Designing a minibinder for a Caudoviricetes tail assembly chaperone

The chemical problem at this site is to cover hydrophobic helical surface while accommodating the charged side chains around it. The target is a tail assembly chaperone from an unclassified Caudoviricetes phage, possibly just one domain of it, and the binder has 63 residues.

Target sequence: MVAKKTKQLGMTDLFAMQTQVTQFPITEKPSEGTKEPKEIGFVYAKEFTSLDRSNIHKMIDGDDTRIPATYIMHSICDADGDMLFKAETEEETKEIFTKIRKMPDHIVGQMLAAVMTVNDMDEKKTAKN

Starting binder: MTVHERAVRLFRELRRERGDVSPAEVLESLSPSEPDYSDLALELLRRQHRRAAGLPVDDEYED

Structure prediction before any mutation:
């Protein structure tokens, strides 16, 4: 393996770094006799900022049932990385959260996969290391 | 078979084929048509969240 020499990153370098935004296809629920899922649209998902991670942990507050909707709210976005499920008030946040939890399961599952893919955090190495 | 057990089995199979794989890579190997796709995605995200939160996780995917 060839190691590349790198430089010390300055403040300007660090603040210019941006989170990744990636497009993911959404396919319809499979039907009997269909082998290839039909794409019906797409979503964008973004990498979490440090603030997003703090907010995610606070919103979940140790209640695992809140995990999927919380992660979706903080990652699914438009092409510019602006959250799609954004809310201005606490009441709006609760309403959106509830609506996400009532979405079709096969759509939610694909959004969860997108969130995990763009936020590929620390599972590539086995947990033993 | 539980979703947890299904996830463990799938992870083991892919690790045997490819070596070190992540949960995201496990889901990439599946079609959204897979019967348990959404349940597997949820279980894998739950595990990832608990690791990030410093909470206990099971030792699945380690066999």
């Amino acid at each position: 393996m060839v190691a590349k020499k790198t430089k010390q990153l300055g403040m300007t370098d660090l603040f210019a770094m941006q989170t990744q935004v990636t497009q993911f296809p959404i396919t319809e629920k499979p039907s009997e006799g269909t082998k290839e899922p039909k794409e019906i649209g797409f979503v964008y998902a973004k990498e979490f900022t440090s603030l997003d991670r703090s907010n995610i942990h606070k919103m979940i507050d140790g209640d695992d049932t809140r995990i999927p909707a919380t992660y979706i709210m903080h990652s699914i976005c438009d092409a510019d990385g602006d959250m799609l499920f954004k809310a201005e008030t606490e009441e709006e946040t609760k309403e959106i959260f509830t609506k996400i939890r009532k979405m079709p399961d096969h759509i939610v599952g694909q959004m969860l996969a997108a969130v995990m893919t763009v936020n590929d955090m620390d599972e590539k190495k086995t947990a033993k290391n | 078979m539980t979703v947890h057990e299904r996830a463990v089995r799938l992870f083991r199979e892919l690790r045997r084929e490819r070596g070190d794989v992540s949960p995201a890579e496990v889901l990439e190997s599946l079609s959204p048509s897979e019967p348990d796709y959404s349940d597997l995605a949820l279980e894998l995200l739950r595990r990832q969240h608990r690791r990030a939160a410093g909470l206990p996780v099971d030792d699945e995917y380690e066999d």

All structures and binding outcomes here come from prediction, and none from measurement. Initially, the binder's second and third helices lie against target Ile67, Tyr71, Leu112 and Met116, with target Asp64, Asp105 and Glu123 around them. Each mutant is made from the running best and compared with it.

With p.Ser31Phe + p.Leu45Val + p.Glu62Tyr installed, the binder is predicted to be inferior. Binder loop residues Ser31 and Glu62 only graze the target, whereas Leu45, in helix 3, rests on target Ile67, Tyr71 and Met116. A shorter, branched valine might fit poorly there, but no reliable pose emerges and the replacements cannot be separated.

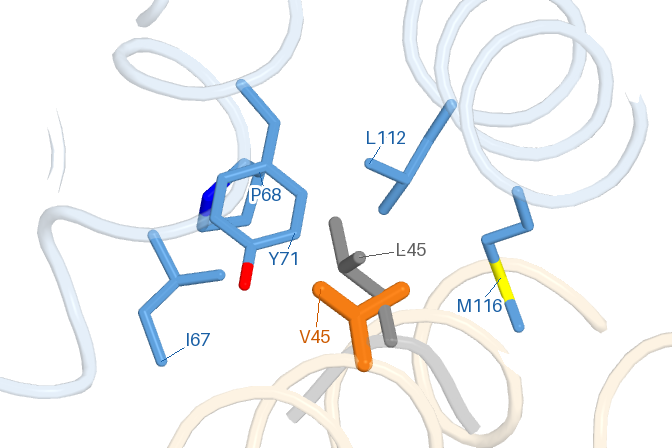
Binder p.Leu45Val near target Ile67, Tyr71 and Met116, with the old side chain gray, the new one orange and target residues blue. Dashes in these pictures mark polar contacts in a single prediction; the description keeps to bonds found in a majority of the models.

In the p.Ser33Tyr variant, predicted recognition of the target is poorer. The binder's loop serine lies against target Pro30. Tyrosine leaves the docking uncertain, perhaps because this spot has little room for a ring.

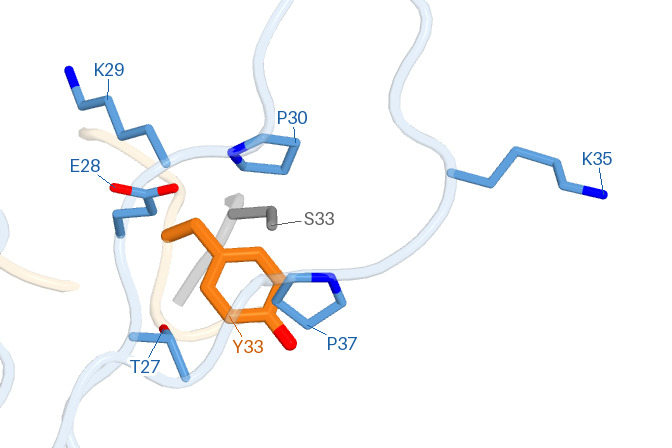
Binder p.Ser33Tyr near target Lys29 and Pro30.

The computed binding outcome for p.Ser22Ala + p.Leu44Phe + p.Arg46Trp is a loss. Binder Ser22 touches target Lys124, while on helix 3, Leu44 meets target Met116 and Arg46 meets target Asp64 and Ile67. Removing a positive charge beside an aspartate could hurt, as could the added bulk, but there is no trustworthy complex to inspect.

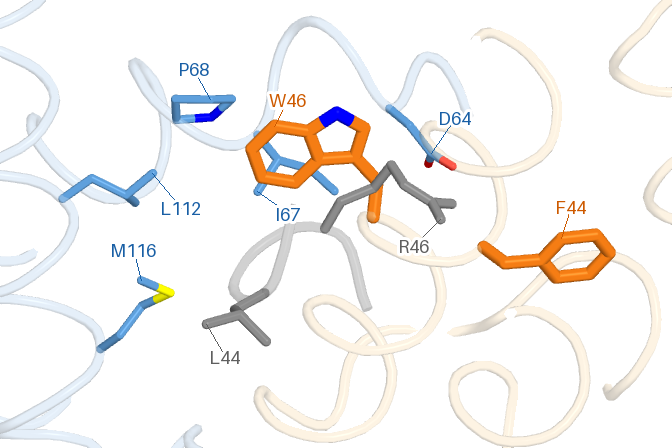
Binder p.Arg46Trp and p.Leu44Phe near target Asp64, Ile67 and Met116.

When p.His49Tyr is modeled, the complex is destabilized. Binder His49, in helix 3, nestles against target Ile60, Ile67 and Tyr71 and hydrogen-bonds to that tyrosine. The mutant finds no dependable placement, suggesting that a longer aromatic cannot reproduce both the fit and the bond.

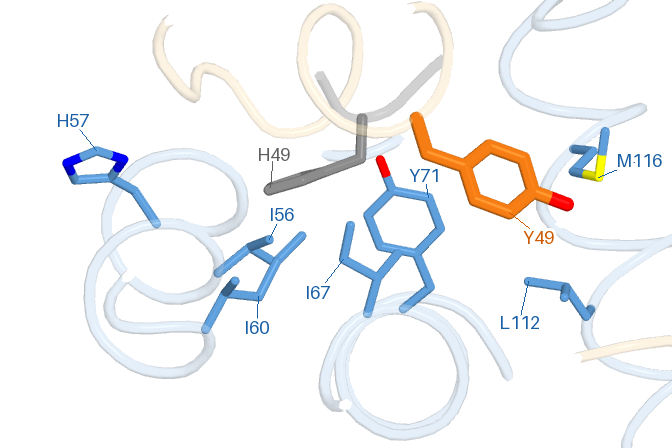
Binder p.His49Tyr near target Ile60, Ile67 and Tyr71.

If you make p.Glu62His, predicted binding stays put. The glutamate in the binder's tail merely brushes target Lys128, and histidine has no lasting partner. Binder Ala24 picks up target Asp120 without evident benefit, and the replacement is dropped.

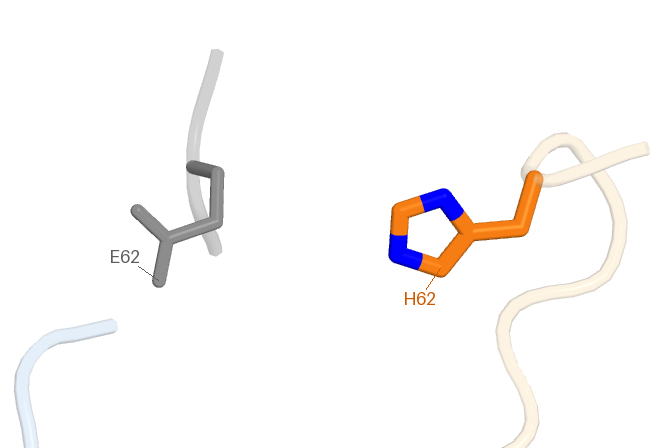
Binder p.Glu62His, with the old binder laid onto the new pose and no target residue close enough to draw.

If p.Ser22Tyr is made, the binder is expected to bind worse. The small loop residue beside target Lys124 becomes a large ring, and the pose can no longer be trusted. Crowding just ahead of binder helix 2 is a possible cause.

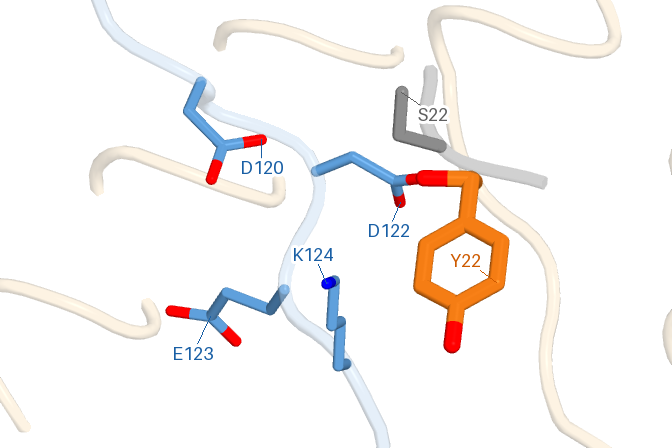
Binder p.Ser22Tyr near target Asp120 and Lys124.

With p.Ala24Pro + p.Tyr37Ala + p.Leu45Ile installed, the binder is predicted to be weaker. Binder Ala24 contacts target Thr117, Tyr37 covers target Gly109, Gln110 and Ala113, and Leu45 occupies the hydrophobic patch. Proline constrains the backbone, alanine removes a broad ring, and isoleucine branches close to the helix. Any of these could explain why no convincing complex forms.

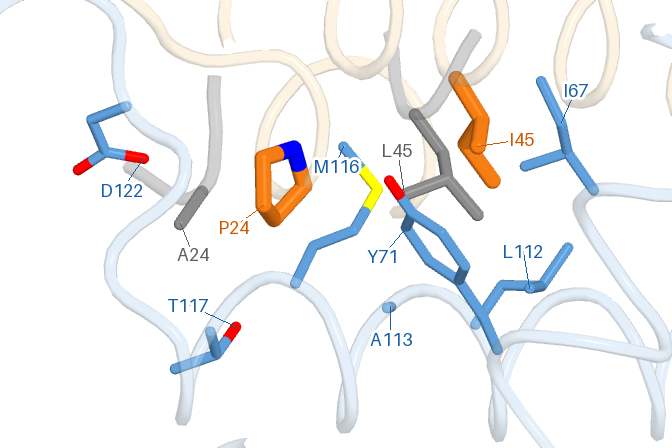
Binder p.Leu45Ile and p.Ala24Pro near target Tyr71, Met116 and Thr117.

In the p.Arg51Ile variant, predicted recognition is far better, making it the running best. Binder helix 3 gives up a salt bridge to target Glu123, and isoleucine makes no steady contact in return. Elsewhere, binder Ser22 trades target Lys124 for a hydrogen bond to target Asp120, which binder Ala24 also touches, while Arg46 leaves target Ile67. The benefit may come from this resettling, even though it brings binder Glu25 near the like-charged Asp120.

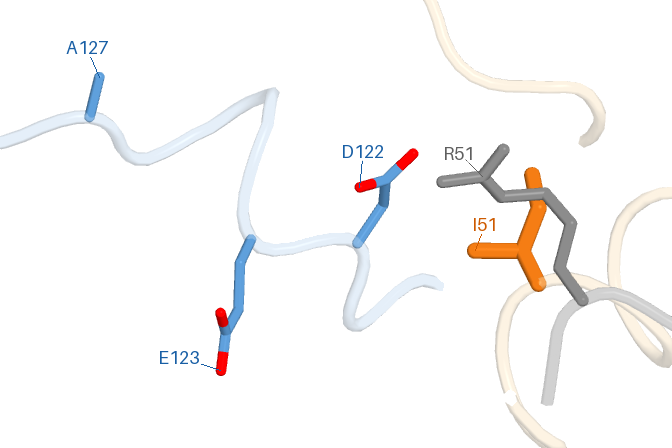
Binder p.Arg51Ile near target Asp122 and Glu123.

The computed outcome for p.Glu28Ala + p.Leu45Ala is a gain, and both are kept. Binder position 28, in helix 2, loses its hydrogen bond to target Thr117. Ala45 retains target Leu112 and Met116 but no longer reaches Ile67, Pro68 or Tyr71. The pose shifts, moving binder Asp39 away from target Asp105 at the cost of binder Ser38's hydrogen bond to that residue's backbone. Smaller side chains may permit a seating with less repulsion, though neither replacement can be credited alone.

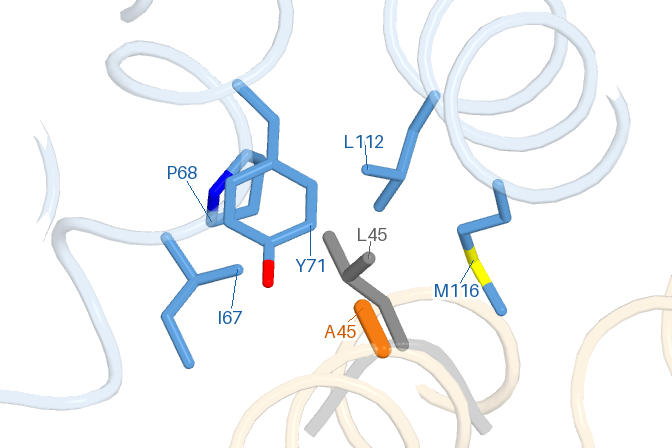
Binder p.Leu45Ala near target Tyr71, Leu112 and Met116.

When p.Ala7Val is modeled, the complex is essentially unaffected. Neither side chain reaches the target consistently from binder helix 1. Binder Tyr37 adds a contact with target His106, but the running best stands.

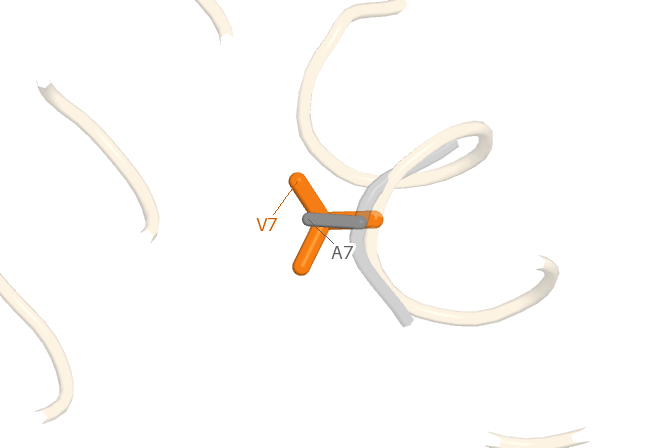
Binder p.Ala7Val, with no target residue close enough to draw.

If you make p.Asp20Tyr + p.Gln48Phe, predicted binding stays about level. Binder Tyr20 leans on target Lys124, which the loop aspartate hardly reached. In helix 3, Phe48 exchanges glutamine's hydrogen bond to the target Met116 backbone for packing across target Tyr71, Met116, Asn119 and Asp120, while binder Ala45 loses Met116. The broader coverage brings no net advantage, so the pair is set aside.

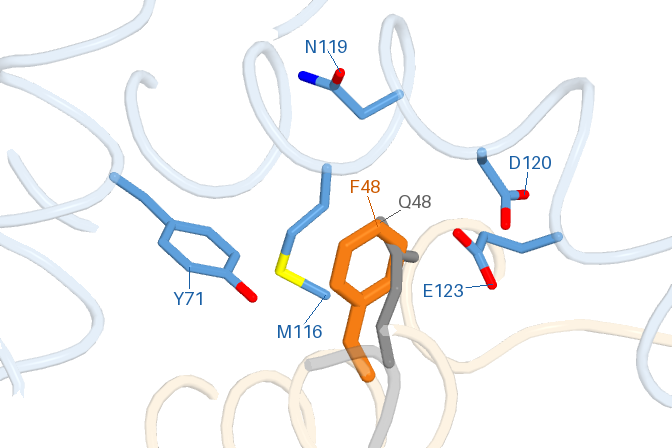
Binder p.Gln48Phe near target Tyr71, Met116, Asn119 and Asp120.

If p.Ala41Val is made, the binder is expected to bind worse. This helix 3 alanine skims target Gly109, Leu112 and Met116, whereas valine presses on Leu112. Binder Ser38 regains its bond to the target Asp105 backbone, but binder Pro32 loses target Gln110. The branched side chain may wedge into a gap better suited to a methyl group.

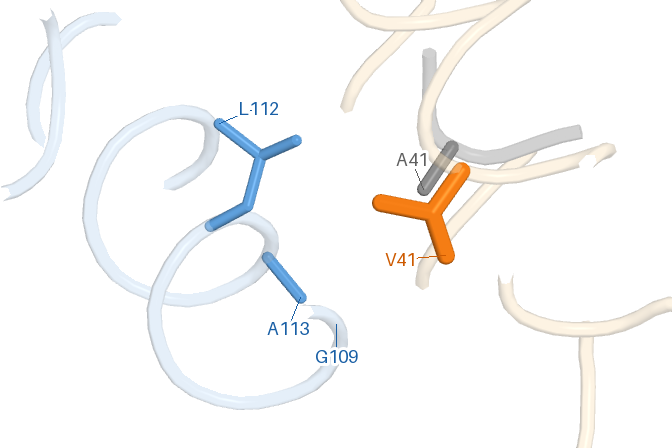
Binder p.Ala41Val near target Gly109, Leu112 and Ala113.

With p.Ile51Val installed, the binder is predicted to be equivalent, so isoleucine stays. It only grazes target Thr126, and valine has no persistent contact. This fits the idea that removing the binder's arginine mattered more than any packing by isoleucine.

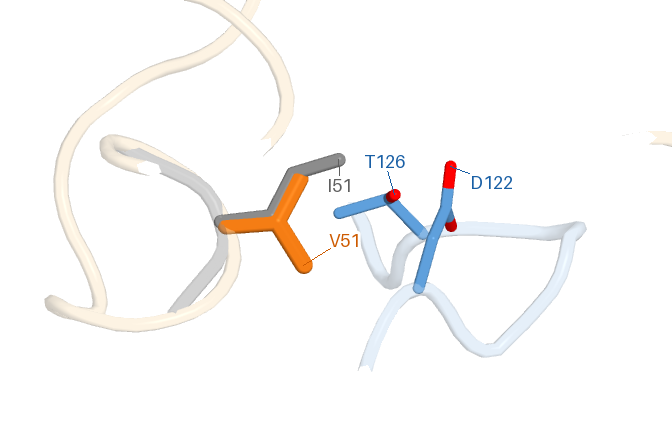
Binder p.Ile51Val near target Asp122 and Thr126.

In the p.Ala45Phe + p.Ile51Ser variant, predicted recognition is far poorer, with no credible pose. Binder Ala45 already touches target Leu112 and Met116, so a phenyl ring probably overfills the space. Serine at the peripheral position 51 might also weaken the binder's helix, and the effects are not separated.

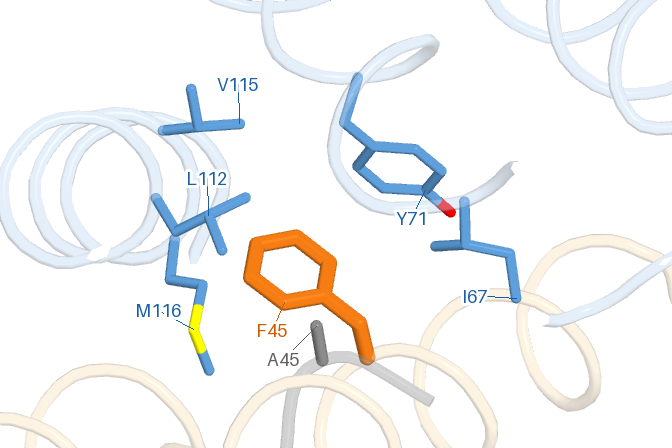
Binder p.Ala45Phe near target Tyr71, Leu112 and Met116.

The computed outcome for p.Gln48Phe alone is a gain, and it joins the running best. The ring again spreads over target Tyr71, Met116, Asn119 and Asp120, apparently repaying the lost hydrogen bond and binder Ala45's lost contact with Met116. Binder Leu27 also reaches target Leu112, and binder Pro32 and Tyr37 reach target His106. Since the earlier pair only broke even on the same background, binder Tyr20 seems to have canceled this benefit, for reasons the contacts do not reveal.

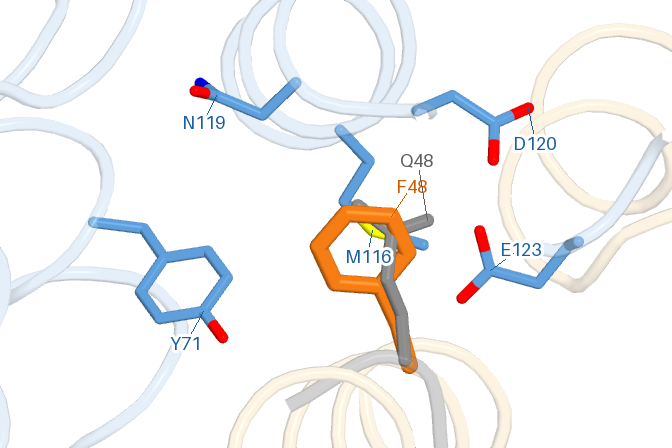
Binder p.Gln48Phe alone, near target Tyr71, Met116, Asn119 and Asp120.

When p.Asp20His + p.Leu27Val + p.Ser38Tyr is modeled, the complex is stabilized, and all three are kept. Binder His20 hydrogen-bonds to the target Asp122 backbone and rests on target Lys124. Val27 holds target Ala113 and Met116 but releases Leu112. Tyr38 swaps serine's hydrogen bond to target Asp105 for packing across target Pro68, Asp105 and Val108. Binder Ala45 recovers Met116, while binder Glu25 loses a salt bridge to Lys124. The new bond and wider coverage plausibly help, but the credit belongs to the group.

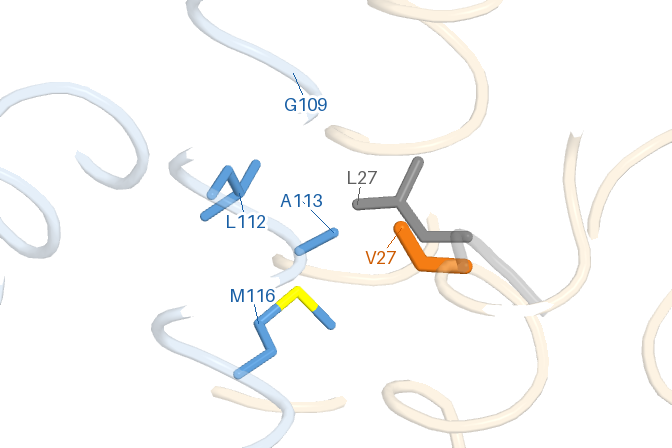
Binder p.Leu27Val near target Leu112, Ala113 and Met116.

The overall best carries p.Asp20His + p.Leu27Val + p.Glu28Ala + p.Ser38Tyr + p.Leu45Ala + p.Gln48Phe + p.Arg51Ile. It is predicted to bind far better than the start, with a confidently modeled interface.

Final binder: MTVHERAVRLFRELRRERGHVSPAEVVASLSPSEPDYYDLALELARRFHRIAAGLPVDDEYED

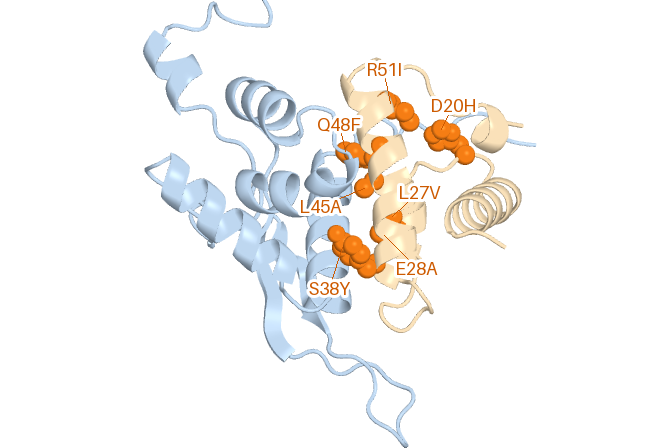
The final complex, with the target pale blue, the binder pale orange and side chains that differ from the start as orange spheres.

For this target, the predictions favor small binder side chains facing target Leu112 and Met116, with rings around them. That means alanine at binder positions 41 and 45, phenylalanine at 48, and histidine at 49 to pack against and hydrogen-bond to target Tyr71. Binder Tyr37 covers target Gly109 and Gln110, while Val27 and Tyr38 extend the packing, although Ala45, Val27 and Tyr38 are supported only in combinations.

At the rim, the favored design pairs binder Ser22 with target Asp120, His20 with the target Asp122 backbone, and Arg46 with target Asp64. Binder position 51 is predicted to do better with an aliphatic residue than with arginine, despite the lost salt bridge. The predictions argue against tyrosine at binder positions 22, 33 and 49, valine at 41 and, less certainly, tyrosine at 20 and a large ring at 45.